LptE is a lipoprotein that helps assemble lipopolysaccharide in the bacterial outer membrane. The target here was an LptE sequence from Betaproteobacteria, and its partner was an 83-residue minibinder.

Target sequence: MAARLSRRLWLSAVAAPLLLSACGFQLRGAPSFAFRSIQLGFSPRSELGIEVRRQLVAAPDMRVVEASKDAEVVLEVFEDSSDRYVTGKTSTGQVREIAVRARLRFRLRTPDGRELIPETLIQPNLVLSYNESAALAKESEEAEVLREMRQDITQQLMRRLAAAKL

Starting binder: GFYTVEIEVKVKSEEEVRRVRFLLMKLMRLLLERFNASPEAIPILSAIDGNIVRIKIKLDKSLVKSQEEAERVVEEELKKAEQ

Structure prediction before any mutation:
């Protein structure tokens, strides 16, 4: 009976976390952008927008401007959201699985309307599974995962911005 | 229905847990691109159990033909994610 319940797959996943900490940060220089000024369409309260701005202002000669008329490129933000929802419960109705999702839908254009990056959706998604003994840690883990998702979205966005050509 | 691929990862710290989650987000992206699928078709679940992160990668049965194919596909994309 127990032998049929599930199969474990022995993958080489044990080494994966160590590779993520490799010297990539030390060897990767600041991104080189084809533009030197950008207007960001994030809401002022957006945690994602704060992180994106922080990384852009760290780049040499990059200016984040408040008006699109002052920018070489305009980052339009159509969706900037996060949510969570229950995907699994026990037979007694206790929450066992929660999906966590963050979404950025955006476009990059010049002020005169020429499209540099077409409308693109970045949406990391992960389901968190809990047992009863982990209930107190649940809210902390969800917050940490959302922070990690914002970091992932920011990294993907920065790579796309660096690849954009005027 | 889903085929489910299970992975266990030993972790020594909260930092290693965060690295595993980042790897899972990259794996999700690669799988969605491979199948041109929505996230609902490929749920990735994680659970922390002491020093082990237990991972389930579910592939909608419309995407692959067998459990063996599901395991092969996940292994291929995981190797890419680790690069």
């Amino acid at each position: 009976m127990a032998a049929r319940l599930s199969r474990r797959l022995w993958l080489s996943a044990v080494a994966a976390p160590l590779l993520l900490s490799a010297c990539g940060f030390q060897l990767r220089g600041a991104p080189s952008f084809a533009f030197r000024s950008i207007q960001l369409g994030f809401s002022p309260r957006s945690e994602l927008g704060i992180e994106v701005r922080r990384q852009l202002v760290a780049a040499p000669d990059m200016r984040v401007v408040e008006a699109s008329k002052d920018a070489e490129v305009v980052l339009e933000v159509f969706e900037d959201s996060s949510d969570r929802y229950v995907t699994g419960k026990t037979s007694t109705g206790q929450v066992r699985e929660i999906a966590v999702r963050a979404r950025l839908r955006f476009r990059l254009r010049t002020p005169d309307g020429r499209e540099l990056i077409p409308e693109t959706l970045i949406q990391p998604n992960l389901v968190l599974s809990y047992n009863e003994s982990a209930a107190l840690a649940k809210e902390s883990e969800e917050a940490e995962v959302l922070r990690e998702m914002r970091q992932d979205i920011t990294q993907q966005l920065m790579r796309r911005l660096a690849a954009a050509k005027l | 229905g889903f085929y489910t691929v299970e992975i266990e990862v030993k972790v020594k710290s909260e930092e290693e847990v965060r690295r595993v989650r980042f790897l899972l987000m990259k794996l999700m992206r690669l799988l969605l691109e491979r199948f041109n699928a929505s996230p609902e078709a490929i749920p990735i679940l994680s659970a922390i159990d002491g020093n082990i992160v237990r991972i389930k990668i579910k592939l909608d049965k419309s995407l692959v033909k067998s459990q063996e194919e599901a395991e092969r596909v996940v292994e291929e994309e995981l190797k890419k994610a680790e690069q």

The site comprised a target strand around N125 to S129, a neighboring helix rich in acidic residues from E141 to R159, and a largely hydrophobic stretch near the N-terminus. All structures and all effects on binding were computed, not measured. Each design was made from the best one so far, called the baseline, and compared with it.

## Design 1: F22Q

F22Q was predicted to be a heavy loss for binding. F22, on the binder's first helix, had rested against target D152, and with glutamine the binder could not be placed reliably. A flexible amide was probably a poor substitute for the ring's broad surface.

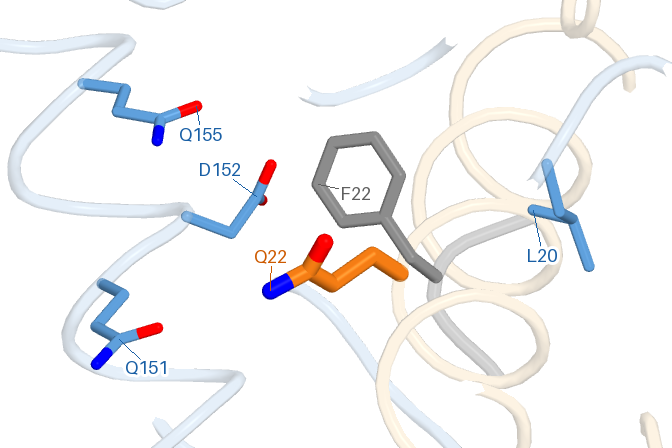
F22Q near target Q151 and D152, with the old side chain gray, the new one orange and target residues blue. The close-ups each come from a single predicted structure, whose polar contacts are dashed; only those that persist from model to model count as bonds in the text.

## Design 2: P43D and L78E

The binder carrying P43D and L78E fell far below the baseline in predicted binding. Its loop residue P43 had made no lasting contact, whereas L78, on the second helix, had lain against target L11. No dependable complex emerged. Charging a hydrophobic contact may have contributed, but neither mutation was tested alone.

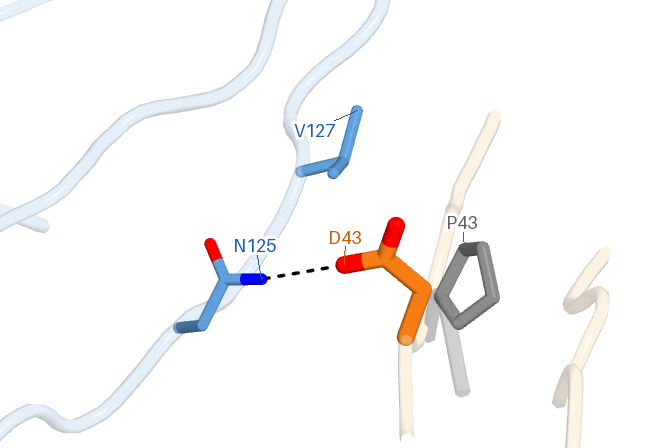
P43D beside target N125 and V127.

## Design 3: L23Y

The binder bearing L23Y greatly underperformed the baseline in the calculations. L23, on the first helix, had only grazed target A16, yet its replacement left the binding mode uncertain. The larger, more polar tyrosine may have fitted poorly beside the target's hydrophobic stretch.

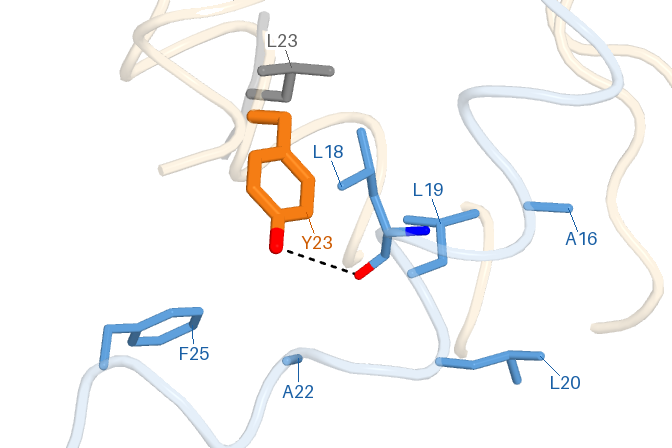
L23Y among target A16, L18, L19 and L20.

## Design 4: I44L

After I44L, the modelled interface was less stable. I44, on the binder's second strand, had touched target L126 and formed a backbone hydrogen bond with target V127. Leucine kept the bond but lost the packing. The binder shifted, so that its R21 and L24 also left target L126 and its M28 left target N125, although its M25 gained contact with L126. Side-chain shape seemed to matter even at equal size.

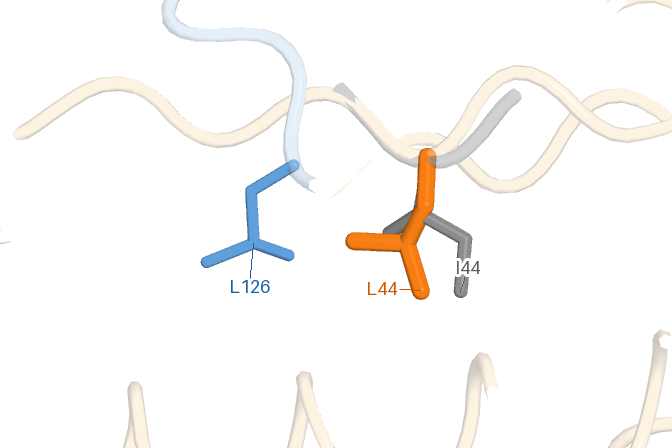
I44L next to target L126.

## Design 5: L78R

The L78R variant was expected to associate less readily than the baseline. Arginine gave up the contact with target L11. Elsewhere, binder E40 lost its salt bridge to target R101, and binder E14 approached the similarly charged target E144. Together with design 2, this suggested that position 78 preferred a nonpolar side chain.

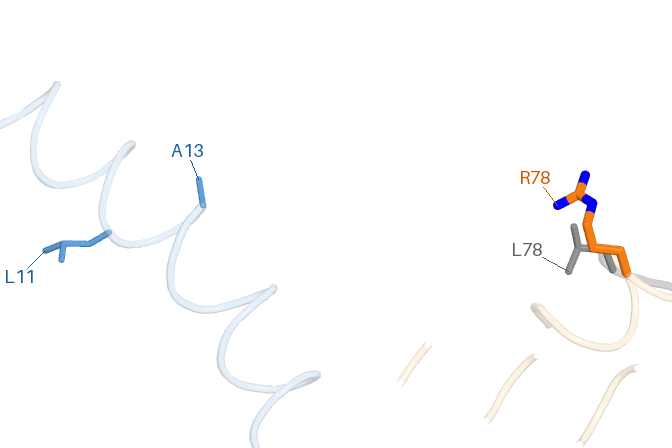
L78R near target L11 and A13.

## Design 6: E8L

The model suggested that E8L severely hindered recognition of the target. No convincing bound arrangement was found. E8, on the binder's first strand, had no persistent target contact in the baseline, so those contacts did not explain the result.

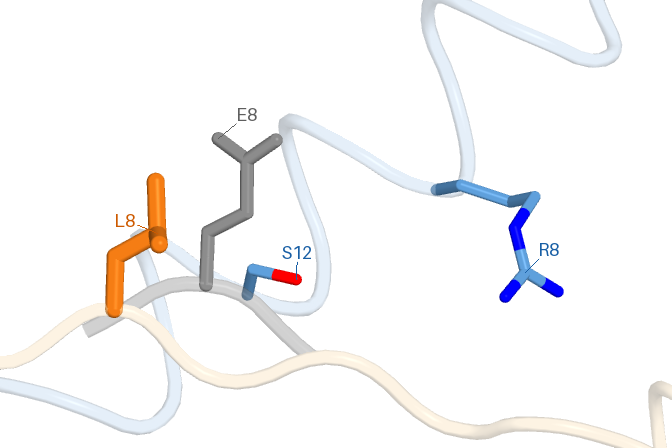
E8L near target R8 and S12.

## Design 7: R19E and E82L

R19E with E82L was a predicted gain for binding. On the first helix, R19 had touched target P17 and hydrogen-bonded to target S21, while E19 instead met target L19 and A22. On the second helix, position 82 exchanged target A16 for V14 and L18, nonpolar partners well suited to leucine. The binder also shifted, bringing its M25 against target L126. The two contributions could not be separated, and both mutations entered the baseline.

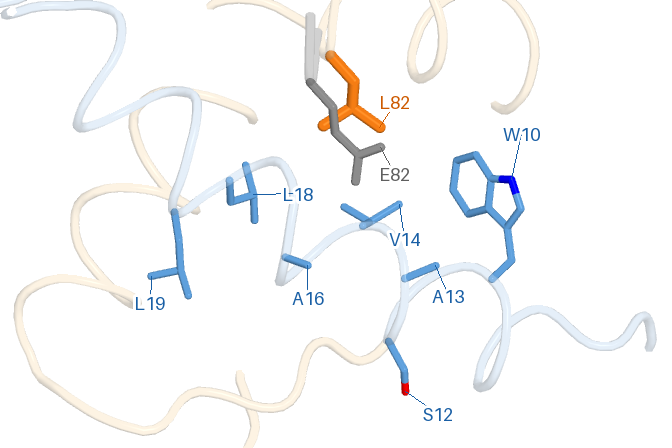
E82L among target V14, A16 and L18.

## Design 8: R21E

With R21E, computed binding dropped far below the baseline. R21, on the first helix, had lain against target L126, V145 and E148 and formed salt bridges with target E141 and E148. The variant had no reliable placement, probably because reversing the charge turned attraction to this acidic patch into repulsion.

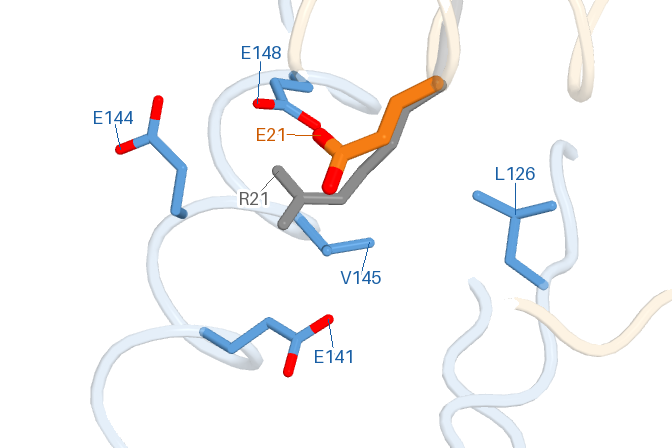
R21E laid onto the earlier design's pose, near target L126, E141, E144 and E148.

## Design 9: E16V and F22Y

The binder bearing E16V and F22Y performed far worse than the baseline in the model. On its first helix, E16 had merely brushed target L19, while F22 had covered target E148, Q151 and D152. The new complex was too uncertain to interpret. An added hydroxyl may have been hard to accommodate, but E16V could also have been responsible.

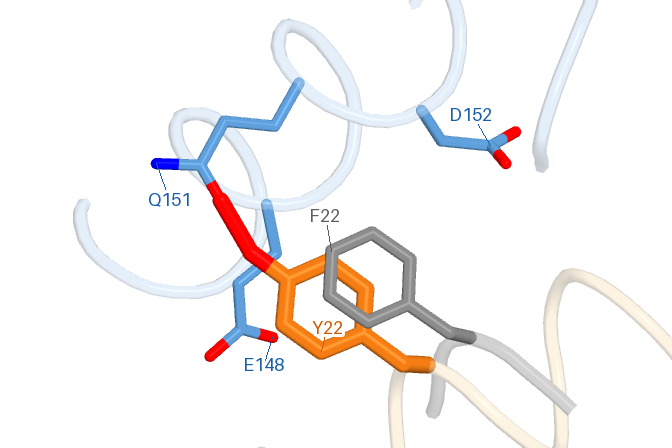
F22Y beside target E148, Q151 and D152.

## Design 10: I44V

The interface after I44V was predicted to be less stable. Valine preserved both the contact with target L126 and the backbone bond to target V127, but the binder moved and its L82 lost target V14. Since leucine had also fallen short, the position appeared to favor isoleucine's particular combination of length and branching.

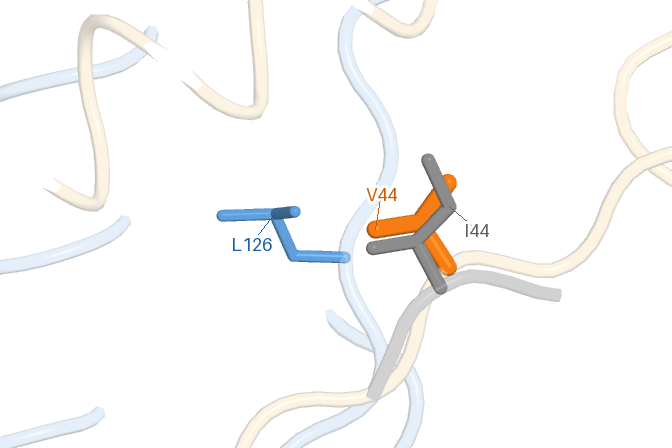
I44V next to target L126.

## Design 11: V20W and P39K

The variant with V20W and P39K was expected to associate much less readily. Binder V20, on the first helix, had scarcely reached target L18, and loop residue P39 had rested on target Q123 and N125. No trustworthy complex was obtained. Either tryptophan's bulk or the loss of proline's rigidity could have been the cause.

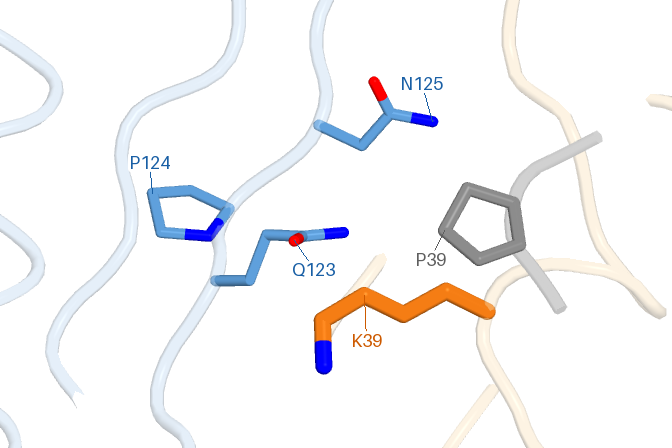
P39K near target Q123, P124 and N125.

## Design 12: M25F and E71L

The model suggested that M25F with E71L enhanced recognition. On the first helix, F25 kept methionine's partners, target P124, L126, E148, M149 and D152, and its ring may have filled this space between strand and helix more fully. On the second helix, E71 had grazed target R7, whereas L71 made no lasting contact. Binder L24 and L82 lost target L126 and V14, respectively. Neither mutation was isolated, and both were carried forward.

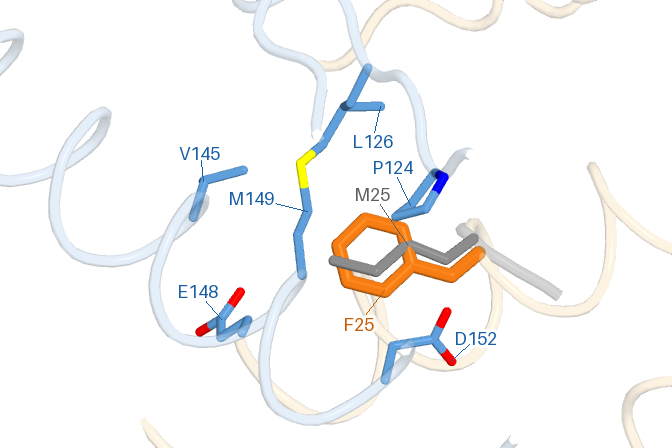
M25F among target P124, L126, E148, M149 and D152.

## Design 13: R18K and F22R

R18K with F22R was a large predicted loss for binding. On the first helix, K18 kept arginine's contact with target E148 and added a salt bridge to target E144, but lay near the positive target R147. R22 held none of phenylalanine's contacts with target E148, Q151 and D152, and in the shifted binder F25 left target P124. The new salt bridge apparently could not offset these changes.

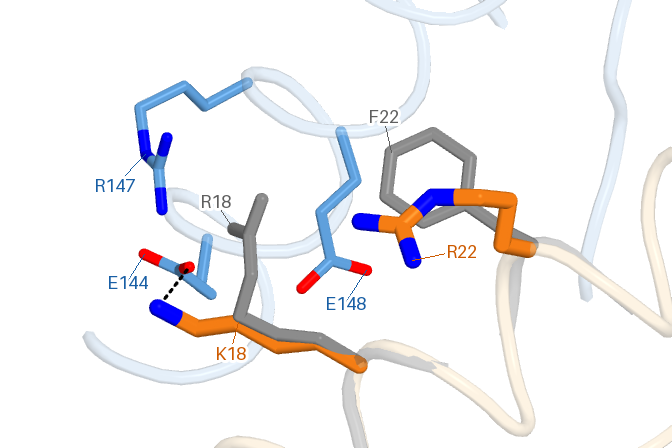
R18K and F22R near target E144, R147 and E148, with the old binder laid onto the new pose.

## Design 14: R21K and R29Y

The binder carrying R21K and R29Y trailed the baseline badly in predicted binding. Its R21 had formed salt bridges with target E141, E144 and E148. Farther along the same helix, R29 had paired with target D152 and hydrogen-bonded to target Q156, despite lying near target R159. The variant could not be positioned with confidence. Lysine lacks arginine's broad hydrogen-bonding group and tyrosine lacks its charge, so either change may have hurt.

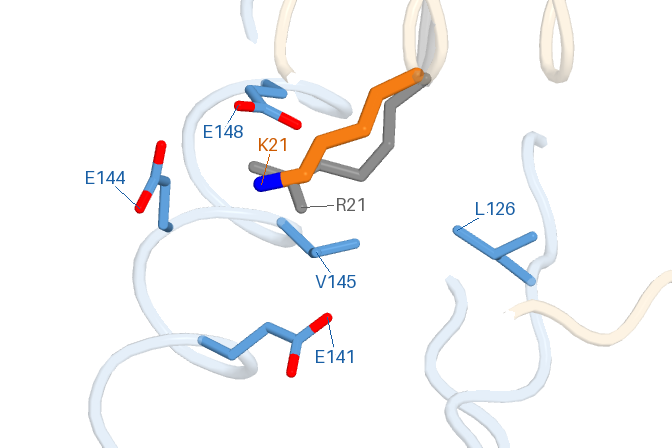
R21K laid onto the earlier design's pose, near target E141, E144 and E148.

## Design 15: M28N

The binder bearing M28N outperformed the baseline in the calculations. M28, on the first helix, had leaned on target N125, which the shorter asparagine only brushed. As the binder shifted, its L24 regained target L126 and its P39 lost target N125. A smaller polar residue may have let the helix settle more favorably. M28N joined the baseline.

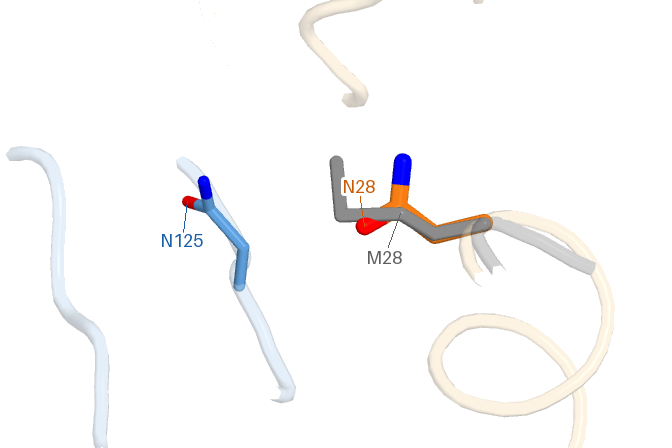
M28N beside target N125, with the old binder laid onto the new pose.

## Design 16: I7L

After I7L, the modelled interface was about as stable as before. I7, on the binder's first strand, had pressed against target L11, while leucine lightly touched target W10 and L11. This contact seemed to tolerate either shape, and I7 was retained.

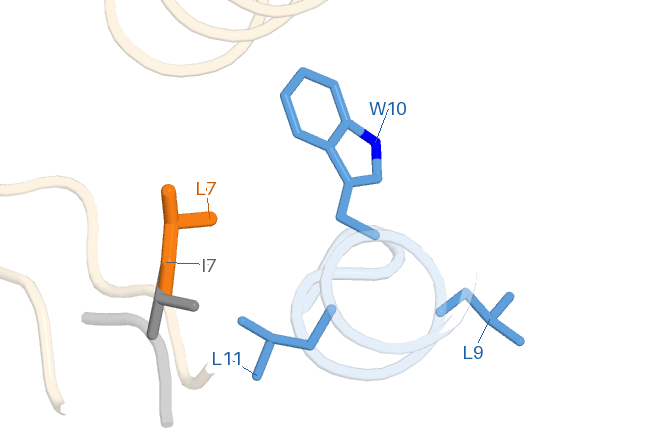
I7L near target L9, W10 and L11.

## Design 17: L82P

The L82P variant was expected to associate about as readily as the baseline. By this stage, binder L82 only skimmed target V14 and P17, and proline made no persistent contact. So near the chain's end, there was probably little packing or helix to lose. The baseline kept L82.

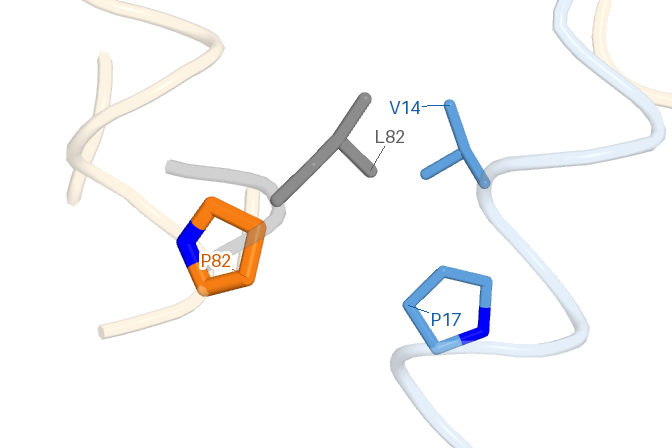
L82P near target V14 and P17.

## Design 18: L24W and L82F

The model suggested that L24W with L82F strongly hindered recognition. On the first helix, W24 lost leucine's contact with target L126, while F82 replaced glancing contacts with packing against target V14, A15 and L18. Gains at the edge plausibly failed to offset a poor central fit, although the mutations were not tested separately.

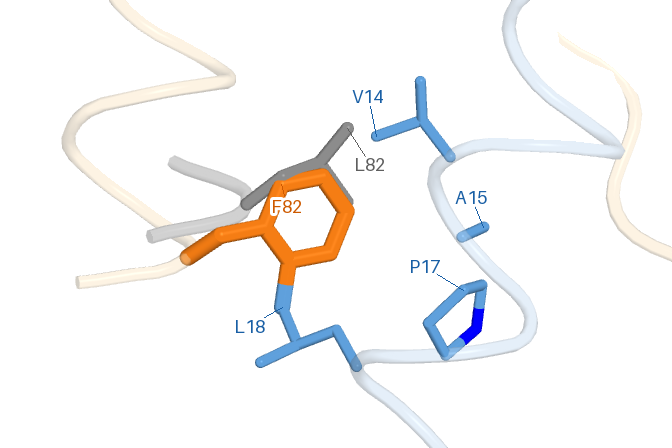
L82F among target V14, A15, P17 and L18.

## The resulting binder

The best binder was design 15, which carried R19E, M25F, M28N, E71L and E82L. Its predicted binding was far better than that of the starting binder, and its interface was modelled with confidence.

Final binder: GFYTVEIEVKVKSEEEVREVRFLLFKLNRLLLERFNASPEAIPILSAIDGNIVRIKIKLDKSLVKSQEEALRVVEEELKKALQ

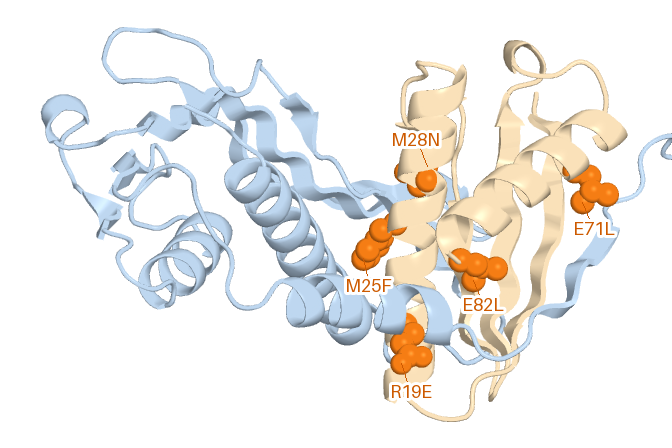
The final complex, with the target pale blue, the binder pale orange and side chains that differ from the start as orange spheres.

The predictions favored a binder helix that offered both charge and packing. Arginine at position 21 met target E141, E144 and E148, and arginine at 29 met target D152. Phenylalanines at 22 and 25 lay against the same target helix, F25 and L24 reached target L126, and asparagine was preferred to methionine at 28. Alongside, binder I44 and S46 paired through their backbones with target V127 and S129, with isoleucine the best side chain tried at 44. At the margins, binder E40 and E8 formed salt bridges with target R101 and R8, respectively, while positions 7 and 82 tolerated some nonpolar substitution.

The predictions disfavored reversing the charge at binder position 21, replacing F22 or E8, putting tyrosine at 23 and charging position 78. Tryptophan at 20 or 24 was also suspect, though only on the evidence of paired mutations.